Let's begin with a tyrosine. It sits on a helix of our target, a PadR N-terminal domain-containing transcription regulator, and the second and third helices of a 72-residue minibinder meet around its ring.

Here is the target: MDTTQMLKGLLEGCILKIIQKKTVYGYEMITLLSTYGLNMVSEGSIYPILLKLQKQQLILGEMRPSSEGPKRKYYTLTPSGEAYLQQFEKQWTVISTGVNNIIEKENEG

And here is the starting binder: GIIEEVLEKGELAKSRADLFDYLENFADENAEELVRLSGVENPSEKEIAEILSKAFEEFWKIGLKQFRKAKQ

The predicted pose of the binder on its target:
């Protein structure tokens, strides 16, 4: 399995979680991912992910005017996005628990 | 053309955040044209996503290079 594809699936869930916490715009997403230590992602790859999530109706983008500079698109979570995120969190818990159990391998008591 | 507009965004932007917004808006506004220019007939949703992904990554690369040059 290509690690890029696995990472891309995880990024969708991470992005949805960030948006659940607060309304954000595209470049703010890049900054926040970096703050959480996910800075291996190309800045240019964020737009395709945001576009996909919008096409799937998991997030909504709202253009807000600016007195200086470009209009800015802010993202919020839809009810479908909330449901998708809940499933992502459940799946991640199962996967991460299993992987961590294997890596840590319990000693024989 | 498309490249000239991307270069103009790079020149105009005052920050990386502004540049991203300019290019995001540009890509959204021109998505149908970008798909048509790819030459792919009757593209699937997966192919459309790949086309737009590659286009935006190029816009970001070109625009960011111009942005850095303009701020020297």
């Amino acid at each position: 399995m290509d690690t890029t594809q696995m990472l891309k699936g995880l990024l969708e869930g991470c992005i949805l979680k960030i948006i659940q916490k607060k309304t954000v715009y595209g470049y703010e997403m890049i900054t926040l991912l970096s703050t959480y230590g996910l800075n291996m992602v190309s800045e240019g790859s964020i737009y395709p992910i945001l576009l996909k999530l919008q096409k799937q109706q998991l997030i909504l983008g709202e253009m807000r005017p600016s007195s200086e500079g470009p209009k800015r698109k802010y993202y919020t979570l839809t009810p479908s996005g909330e449901a998708y995120l809940q499933q992502f969190e459940k799946q991640w818990t199962v996967i991460s628990t299993g992987v961590n159990n294997i890596i840590e391998k319990e000693n024989e008591g | 053309g498309i490249i000239e507009e991307v270069l103009e965004k790079g020149e105009l932007a005052k920050s990386r955040a502004d540049l991203f917004d300019y290019l995001e808006n540009f890509a959204d506004e021109n998505a149908e044209e970008l798909v048509r220019l790819s030459g792919v007939e009757n593209p699937s949703e997966k192919e459309i996503a790949e086309i737009l992904s590659k286009a935006f990554e190029e816009f970001w690369k070109i625009g960011l290079k111009q942005f850095r040059k303009a701020k020297q």

Every structure and binding effect that follows is computed, not measured.

That tyrosine is the target's Y47. Binder helix 2 runs past it, also reaching target Y27, E43 and the stretch from P70 to Y75. Binder helix 3 covers target G44, P48 and L51. Each variant is made from the best design so far, which we'll call the template, and compared with it.

## Variant 1: A27F

We start in helix 2 with A27F, which ties with the template in silico. Alanine already touches target Y47, and phenylalanine does the same. The much larger side chain finds no new partner, and we keep alanine.

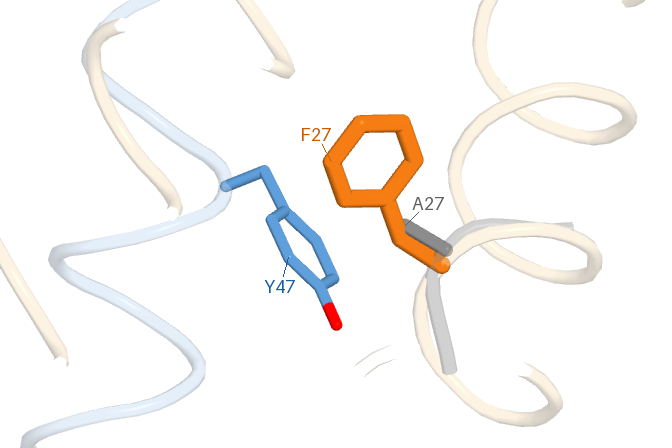
A27F beside target Y47, with the old side chain gray, the new one orange and the target blue. In every panel, a dashed line is a polar contact in that particular model; the description keeps to bonds found in a majority of the models.

## Variant 2: I48K

I48K, in helix 3, outperforms the template in silico. A hydrophobic side chain becomes a charged one, yet neither holds a lasting contact with the target, so the interface doesn't explain the gain. The lysine is carried forward.

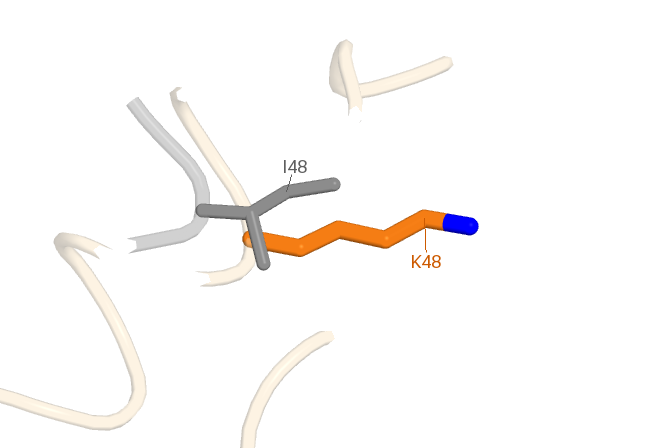
I48K, with no target residue near enough to draw.

## Variant 3: Y22H

Back in helix 2, Y22H makes no clear difference in silico. The smaller ring still rests against target P70, though binder D18 loses its salt bridge to target R72. Either ring seems adequate beside that proline, and the tyrosine stays.

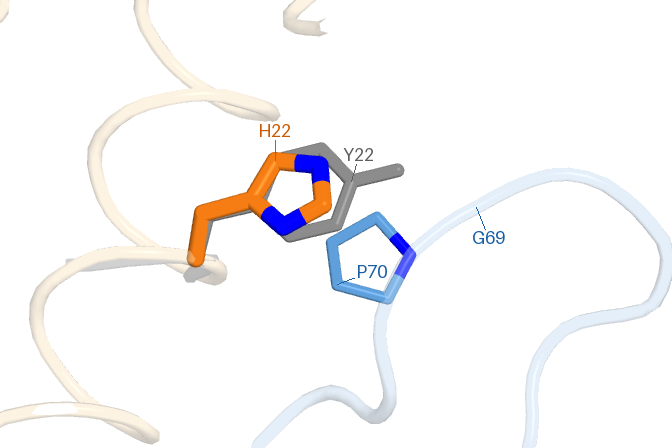
Y22H next to target G69 and P70.

## Variant 4: R16K and D21S

Now take R16K and D21S together in helix 2: in silico, they finish level with the template. Lysine preserves the contact with target Y27 and the salt bridge to E43. Serine trades a salt bridge with target R72 for a hydrogen bond, and binder A17's backbone also bonds to that arginine, perhaps compensating. Neither edit is retained here.

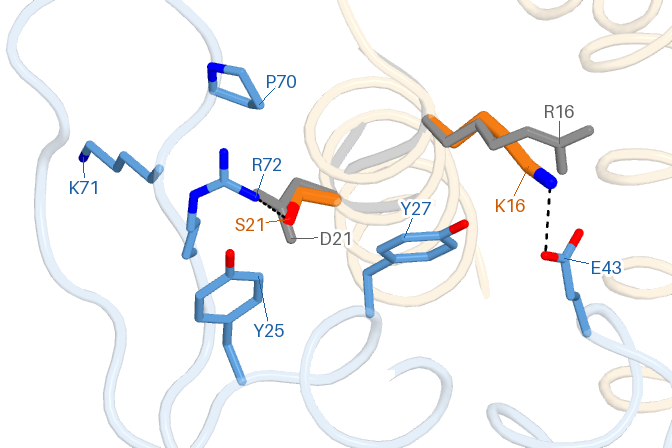
R16K and D21S among target Y27, E43, P70 and R72.

## Variant 5: S53A and F56L

Pairing S53A with F56L in helix 3 underperforms by a wide margin in silico. Alanine meets target P48 as serine does. Leucine keeps target Y47 but loses G44, and binder W60 parts from target Y27 and G44. The missing ring may unsettle this patch, though we can't separate the edits.

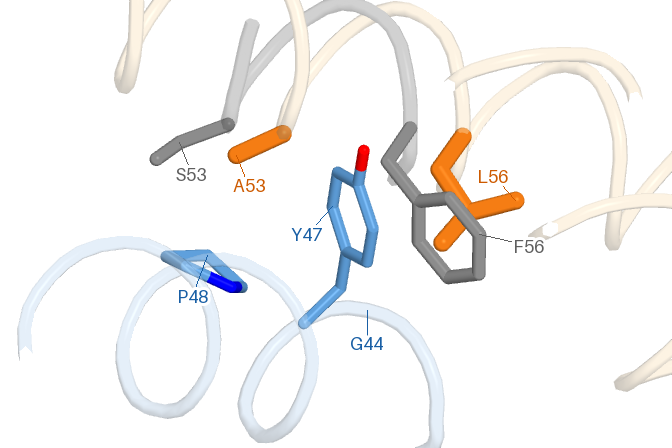
S53A and F56L with target G44, Y47 and P48.

## Variant 6: F56H

F56H, on its own, underperforms in silico. Histidine, like leucine, reaches target Y47 but not G44. Binder F20 also loses target Y47, and binder W60 loses target Y27. Both replacements suggest that this spot suits a large, nonpolar ring, which can lie close to a glycine's exposed backbone.

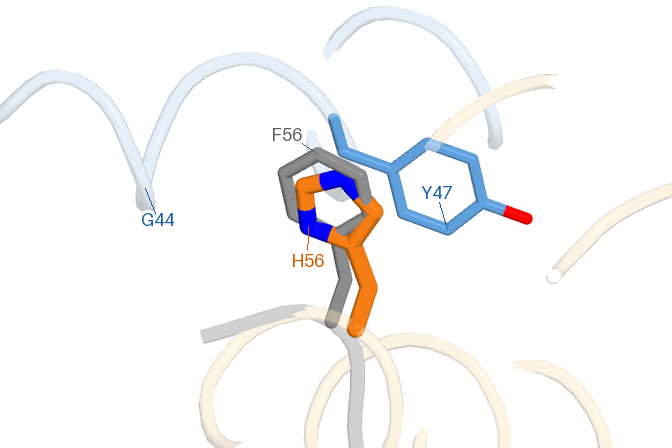
F56H near target G44 and Y47.

## Variant 7: R16S and F20T

With R16S and F20T, the binder underperforms heavily in silico. Both helix 2 side chains shrink. Serine gives up the salt bridge to target E43. Where phenylalanine spans target G26, Y27, I30 and Y47, threonine only grazes E43 and I46. The pair probably leaves too much surface uncovered.

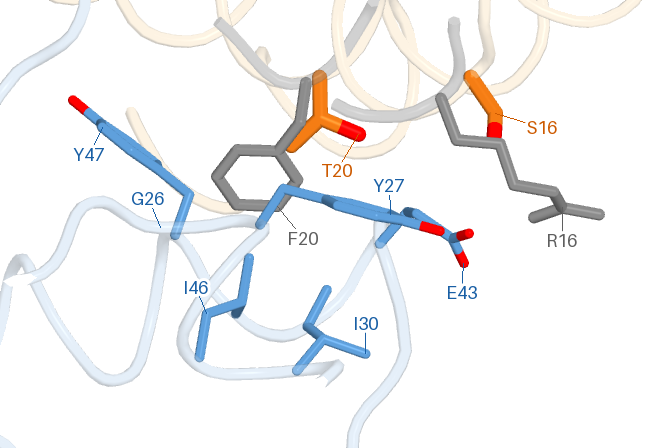
R16S and F20T facing target G26, Y27, I30, E43, I46 and Y47.

## Variant 8: F20I and D21E

Next come F20I and D21E, and this variant greatly underperforms in silico. Isoleucine touches target Y27 and E43 but misses G26, I30 and Y47. Glutamate hydrogen-bonds to the backbone of target Y27 and loses aspartate's salt bridge to R72. Notice that conserving hydrophobicity and charge doesn't conserve the contacts.

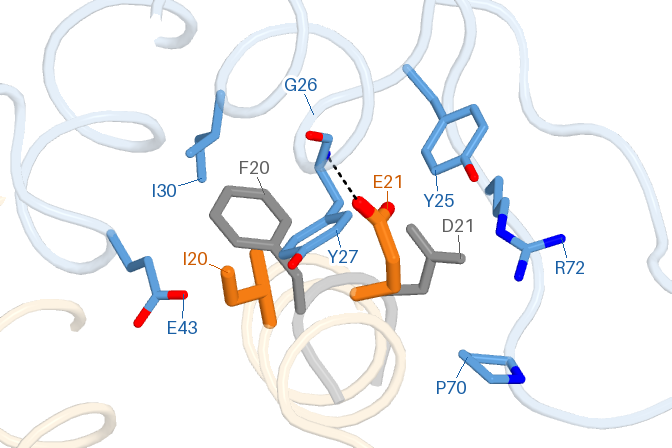
F20I and D21E with target Y25, Y27, I30, E43 and R72.

## Variant 9: L52A

Trimming a helix 3 side chain with L52A underperforms in silico. The binder's leucine lies against target L51, while alanine hardly reaches it. No other contact changes, so the lost hydrophobic pairing is the likely cost.

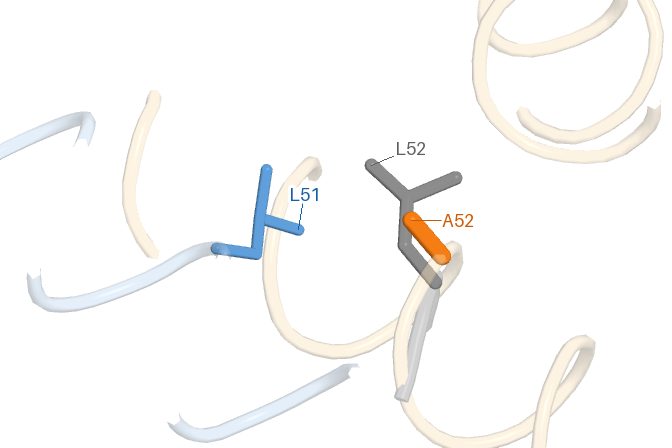
L52A opposite target L51.

## Variant 10: N25Q

N25Q adds a single methylene in helix 2, and it underperforms sharply in silico. Asparagine hydrogen-bonds to the backbone of target K71, whereas glutamine leans on target M63 instead. The amide is the same, so its reach is probably what matters for holding that loop.

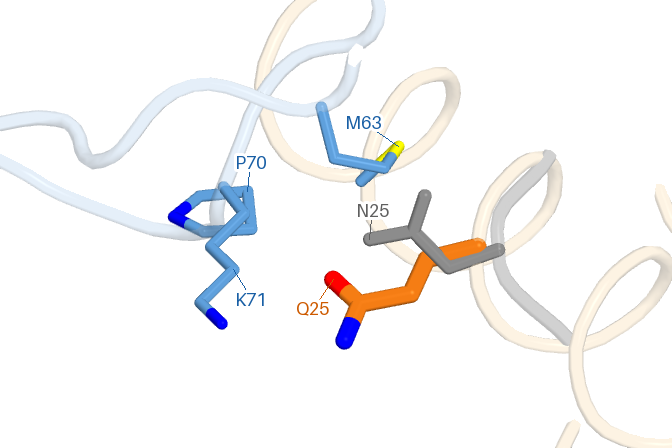
N25Q alongside target M63, P70 and K71.

## Variant 11: E24D

Next door, E24D removes a methylene and underperforms severely in silico. Aspartate gains a salt bridge to target K73 but loses glutamate's hydrogen bond to Y75. Binder A27 and D28 also lose their hold on target Y47. A new charge pair apparently can't make up for that disrupted network.

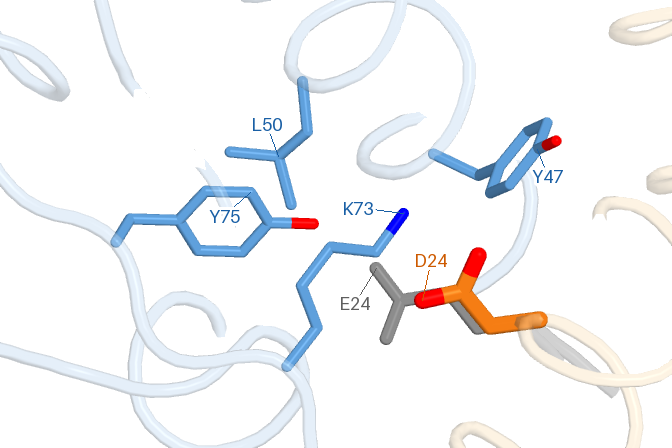
E24D amid target Y47, L50, K73 and Y75.

## Variant 12: R16M and F20H

R16M combined with F20H roughly matches the template in silico. Methionine lies along target Y27 and E43 without a salt bridge. Histidine keeps target G26 and Y27, exchanges I30 and Y47 for E43 and I46, and hydrogen-bonds to the E43 backbone. Set beside threonine and isoleucine, this hints that a flat ring matters at binder position 20. The template is unchanged.

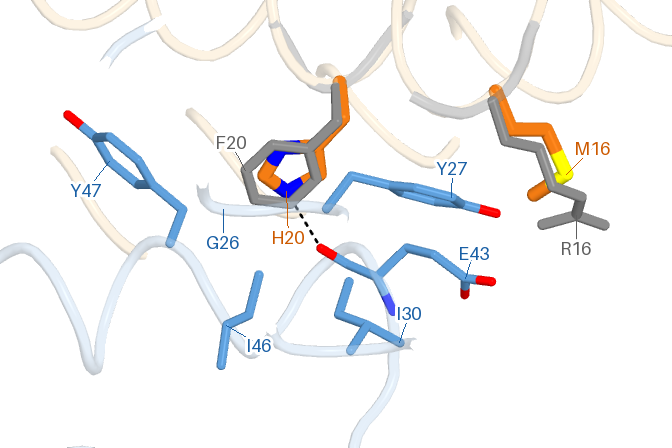
R16M and F20H with target G26, Y27, I30, E43, I46 and Y47.

## Variant 13: E57Y

In helix 3, E57Y underperforms in silico. Glutamate only skims target G44, S45 and P48. Tyrosine settles against target G44, but binder W60 loses target Y27. The added bulk may disturb its neighbor more than it helps.

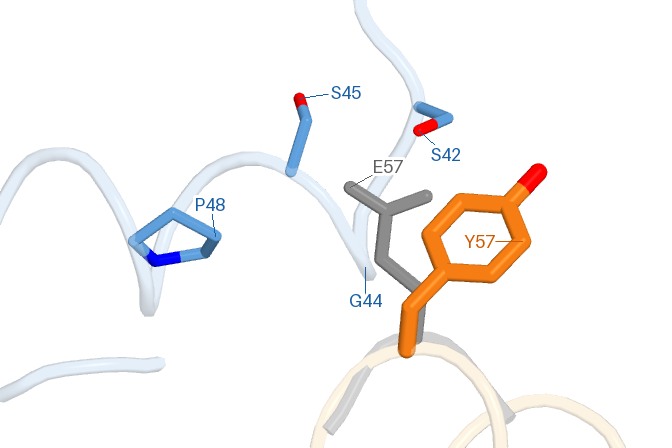
E57Y by target S42, G44, S45 and P48.

## Variant 14: D21W and S53V

D21W and S53V add bulk to both contacting helices, and the result strongly underperforms in silico. Tryptophan reaches target Y27, but target R72 loses its salt bridges to binder positions 18 and 21. Valine remains against target P48. Lost charge pairing, crowding at the proline, or both could be responsible.

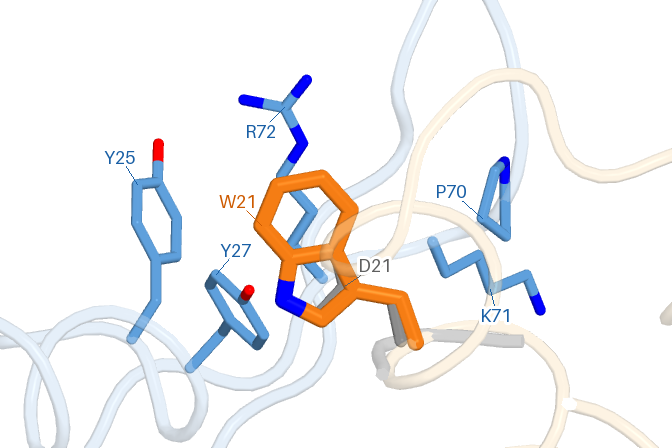
D21W among target Y25, Y27, P70, K71 and R72.

## Variant 15: S53G

S53G removes a side chain altogether and outperforms the template in silico. Serine sits against target P48, while glycine merely brushes P48 and Y47. Glycine usually costs helix stability, but here it may give helix 3 room to settle, something the contacts alone don't establish. It joins I48K in the template.

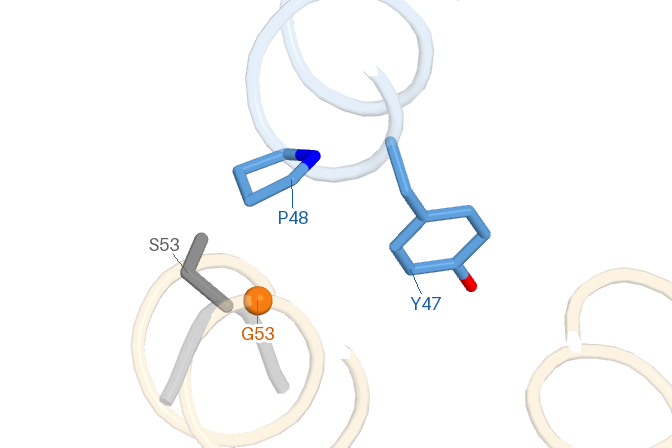
S53G across from target Y47 and P48.

## Variant 16: E24N

On this new template, E24N underperforms in silico. Asparagine keeps target Y47 but loses both K73 and the hydrogen bond to Y75. Shorter side chains, charged or neutral, miss that bond, which suggests that glutamate's length is important.

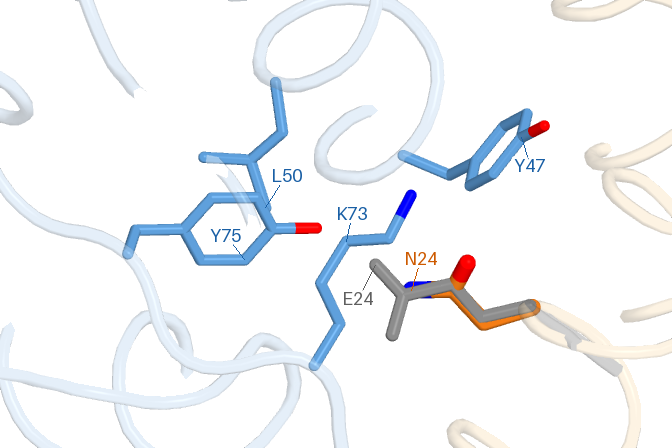
E24N with target Y47, L50, K73 and Y75.

## Variant 17: D28N

One turn along helix 2, D28N performs on a par with the template in silico. The hydrogen bond to target Y47 survives, and the salt bridge to K73 goes. That bridge may be dispensable, or offset by a new one between binder K14 and target E68. We stay with aspartate.

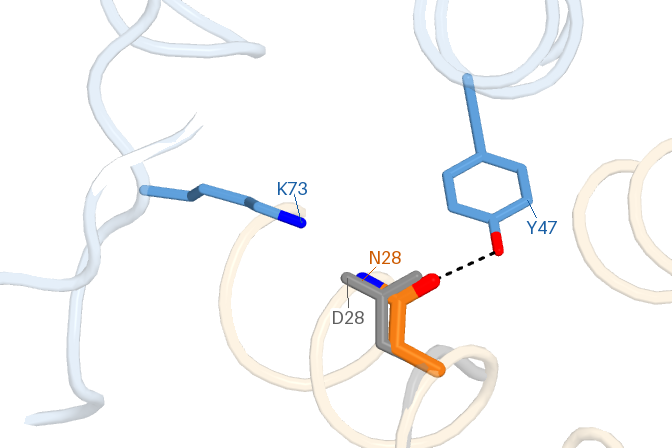
D28N beside target Y47 and K73.

## Variant 18: R16K and L52V

Together, R16K and L52V outperform the template in silico. Lysine loses arginine's hydrogen bond to target Y27, yet still touches that residue and pairs with E43. Valine keeps target L51 and adds Y47. That extra contact is a plausible reason, but neither edit is tested alone, so they share the credit. Both are carried forward.

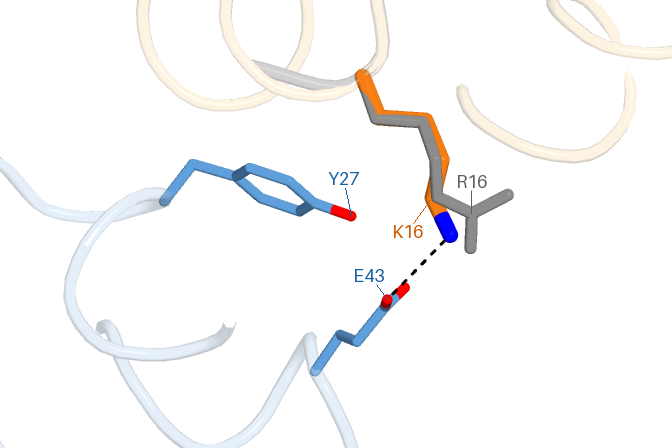
R16K near target Y27 and E43.

## Variant 19: F56P and E57H

The neighboring edits F56P and E57H underperform dramatically in silico. Proline retains target Y47 but loses G44, and histidine contacts target G44 in place of P48. Farther off, binder K16 loses its salt bridge to target E43. Proline removes the aromatic ring and tends to break helices, so it is a natural suspect, though histidine may contribute.

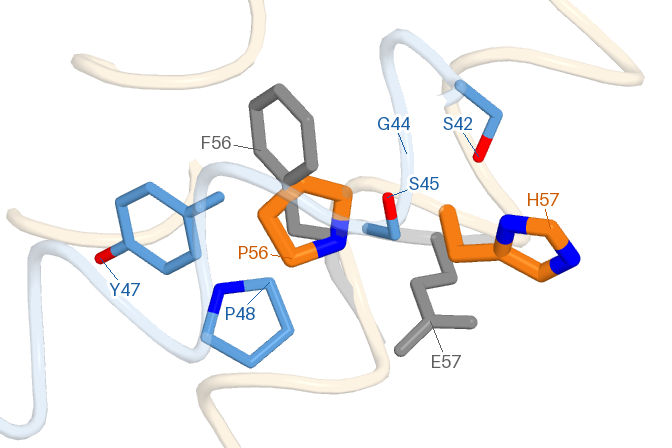
F56P and E57H with target S42, G44, S45, Y47 and P48.

## What the target asks of a binder

Our best design, then, is variant 18, carrying R16K, I48K, L52V and S53G. It far outperforms the starting binder in silico, and its interface is predicted with confidence.

Here is its sequence: GIIEEVLEKGELAKSKADLFDYLENFADENAEELVRLSGVENPSEKEKAEIVGKAFEEFWKIGLKQFRKAKQ

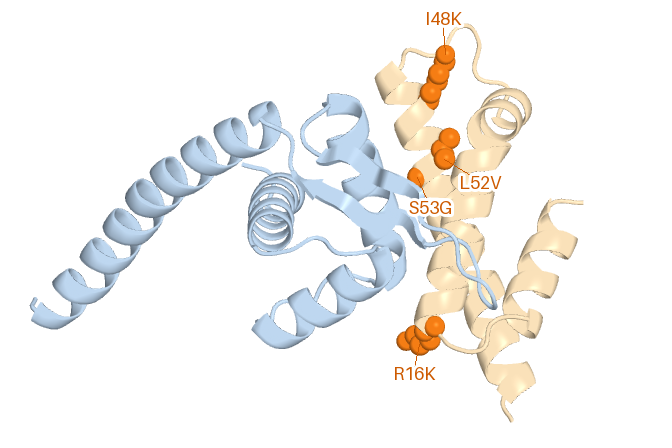
The final complex, with the target pale blue, the binder pale orange and side chains that differ from the start as orange spheres.

So what should you take away? The predictions favor aromatic rings around the target's Y47 and Y27. Binder F20 spans both tyrosines, F56 covers target G44 and Y47, and binder W60, never edited, reaches target Y27, E43 and G44. Histidine is tolerated at position 20 alongside R16M, but falls short at 56.

Along helix 2, they favor polar side chains of a particular length: glutamate at 24 for target Y75, and asparagine at 25 for the backbone of target K71. Charge looks more negotiable. Binder K16, D21 and D28 pair with target E43, R72 and K73, yet each of those bridges is absent from some variant that holds level.

On helix 3, the predictions favor a medium-sized hydrophobic residue at 52 against target L51, glycine at 53 opposite target P48, and lysine at 48, for reasons the contacts leave open. For predicted binding, avoid nonaromatic residues at 20 and 56, a shorter side chain at 24 or a longer one at 25, alanine at 52 and a bulky ring at 57.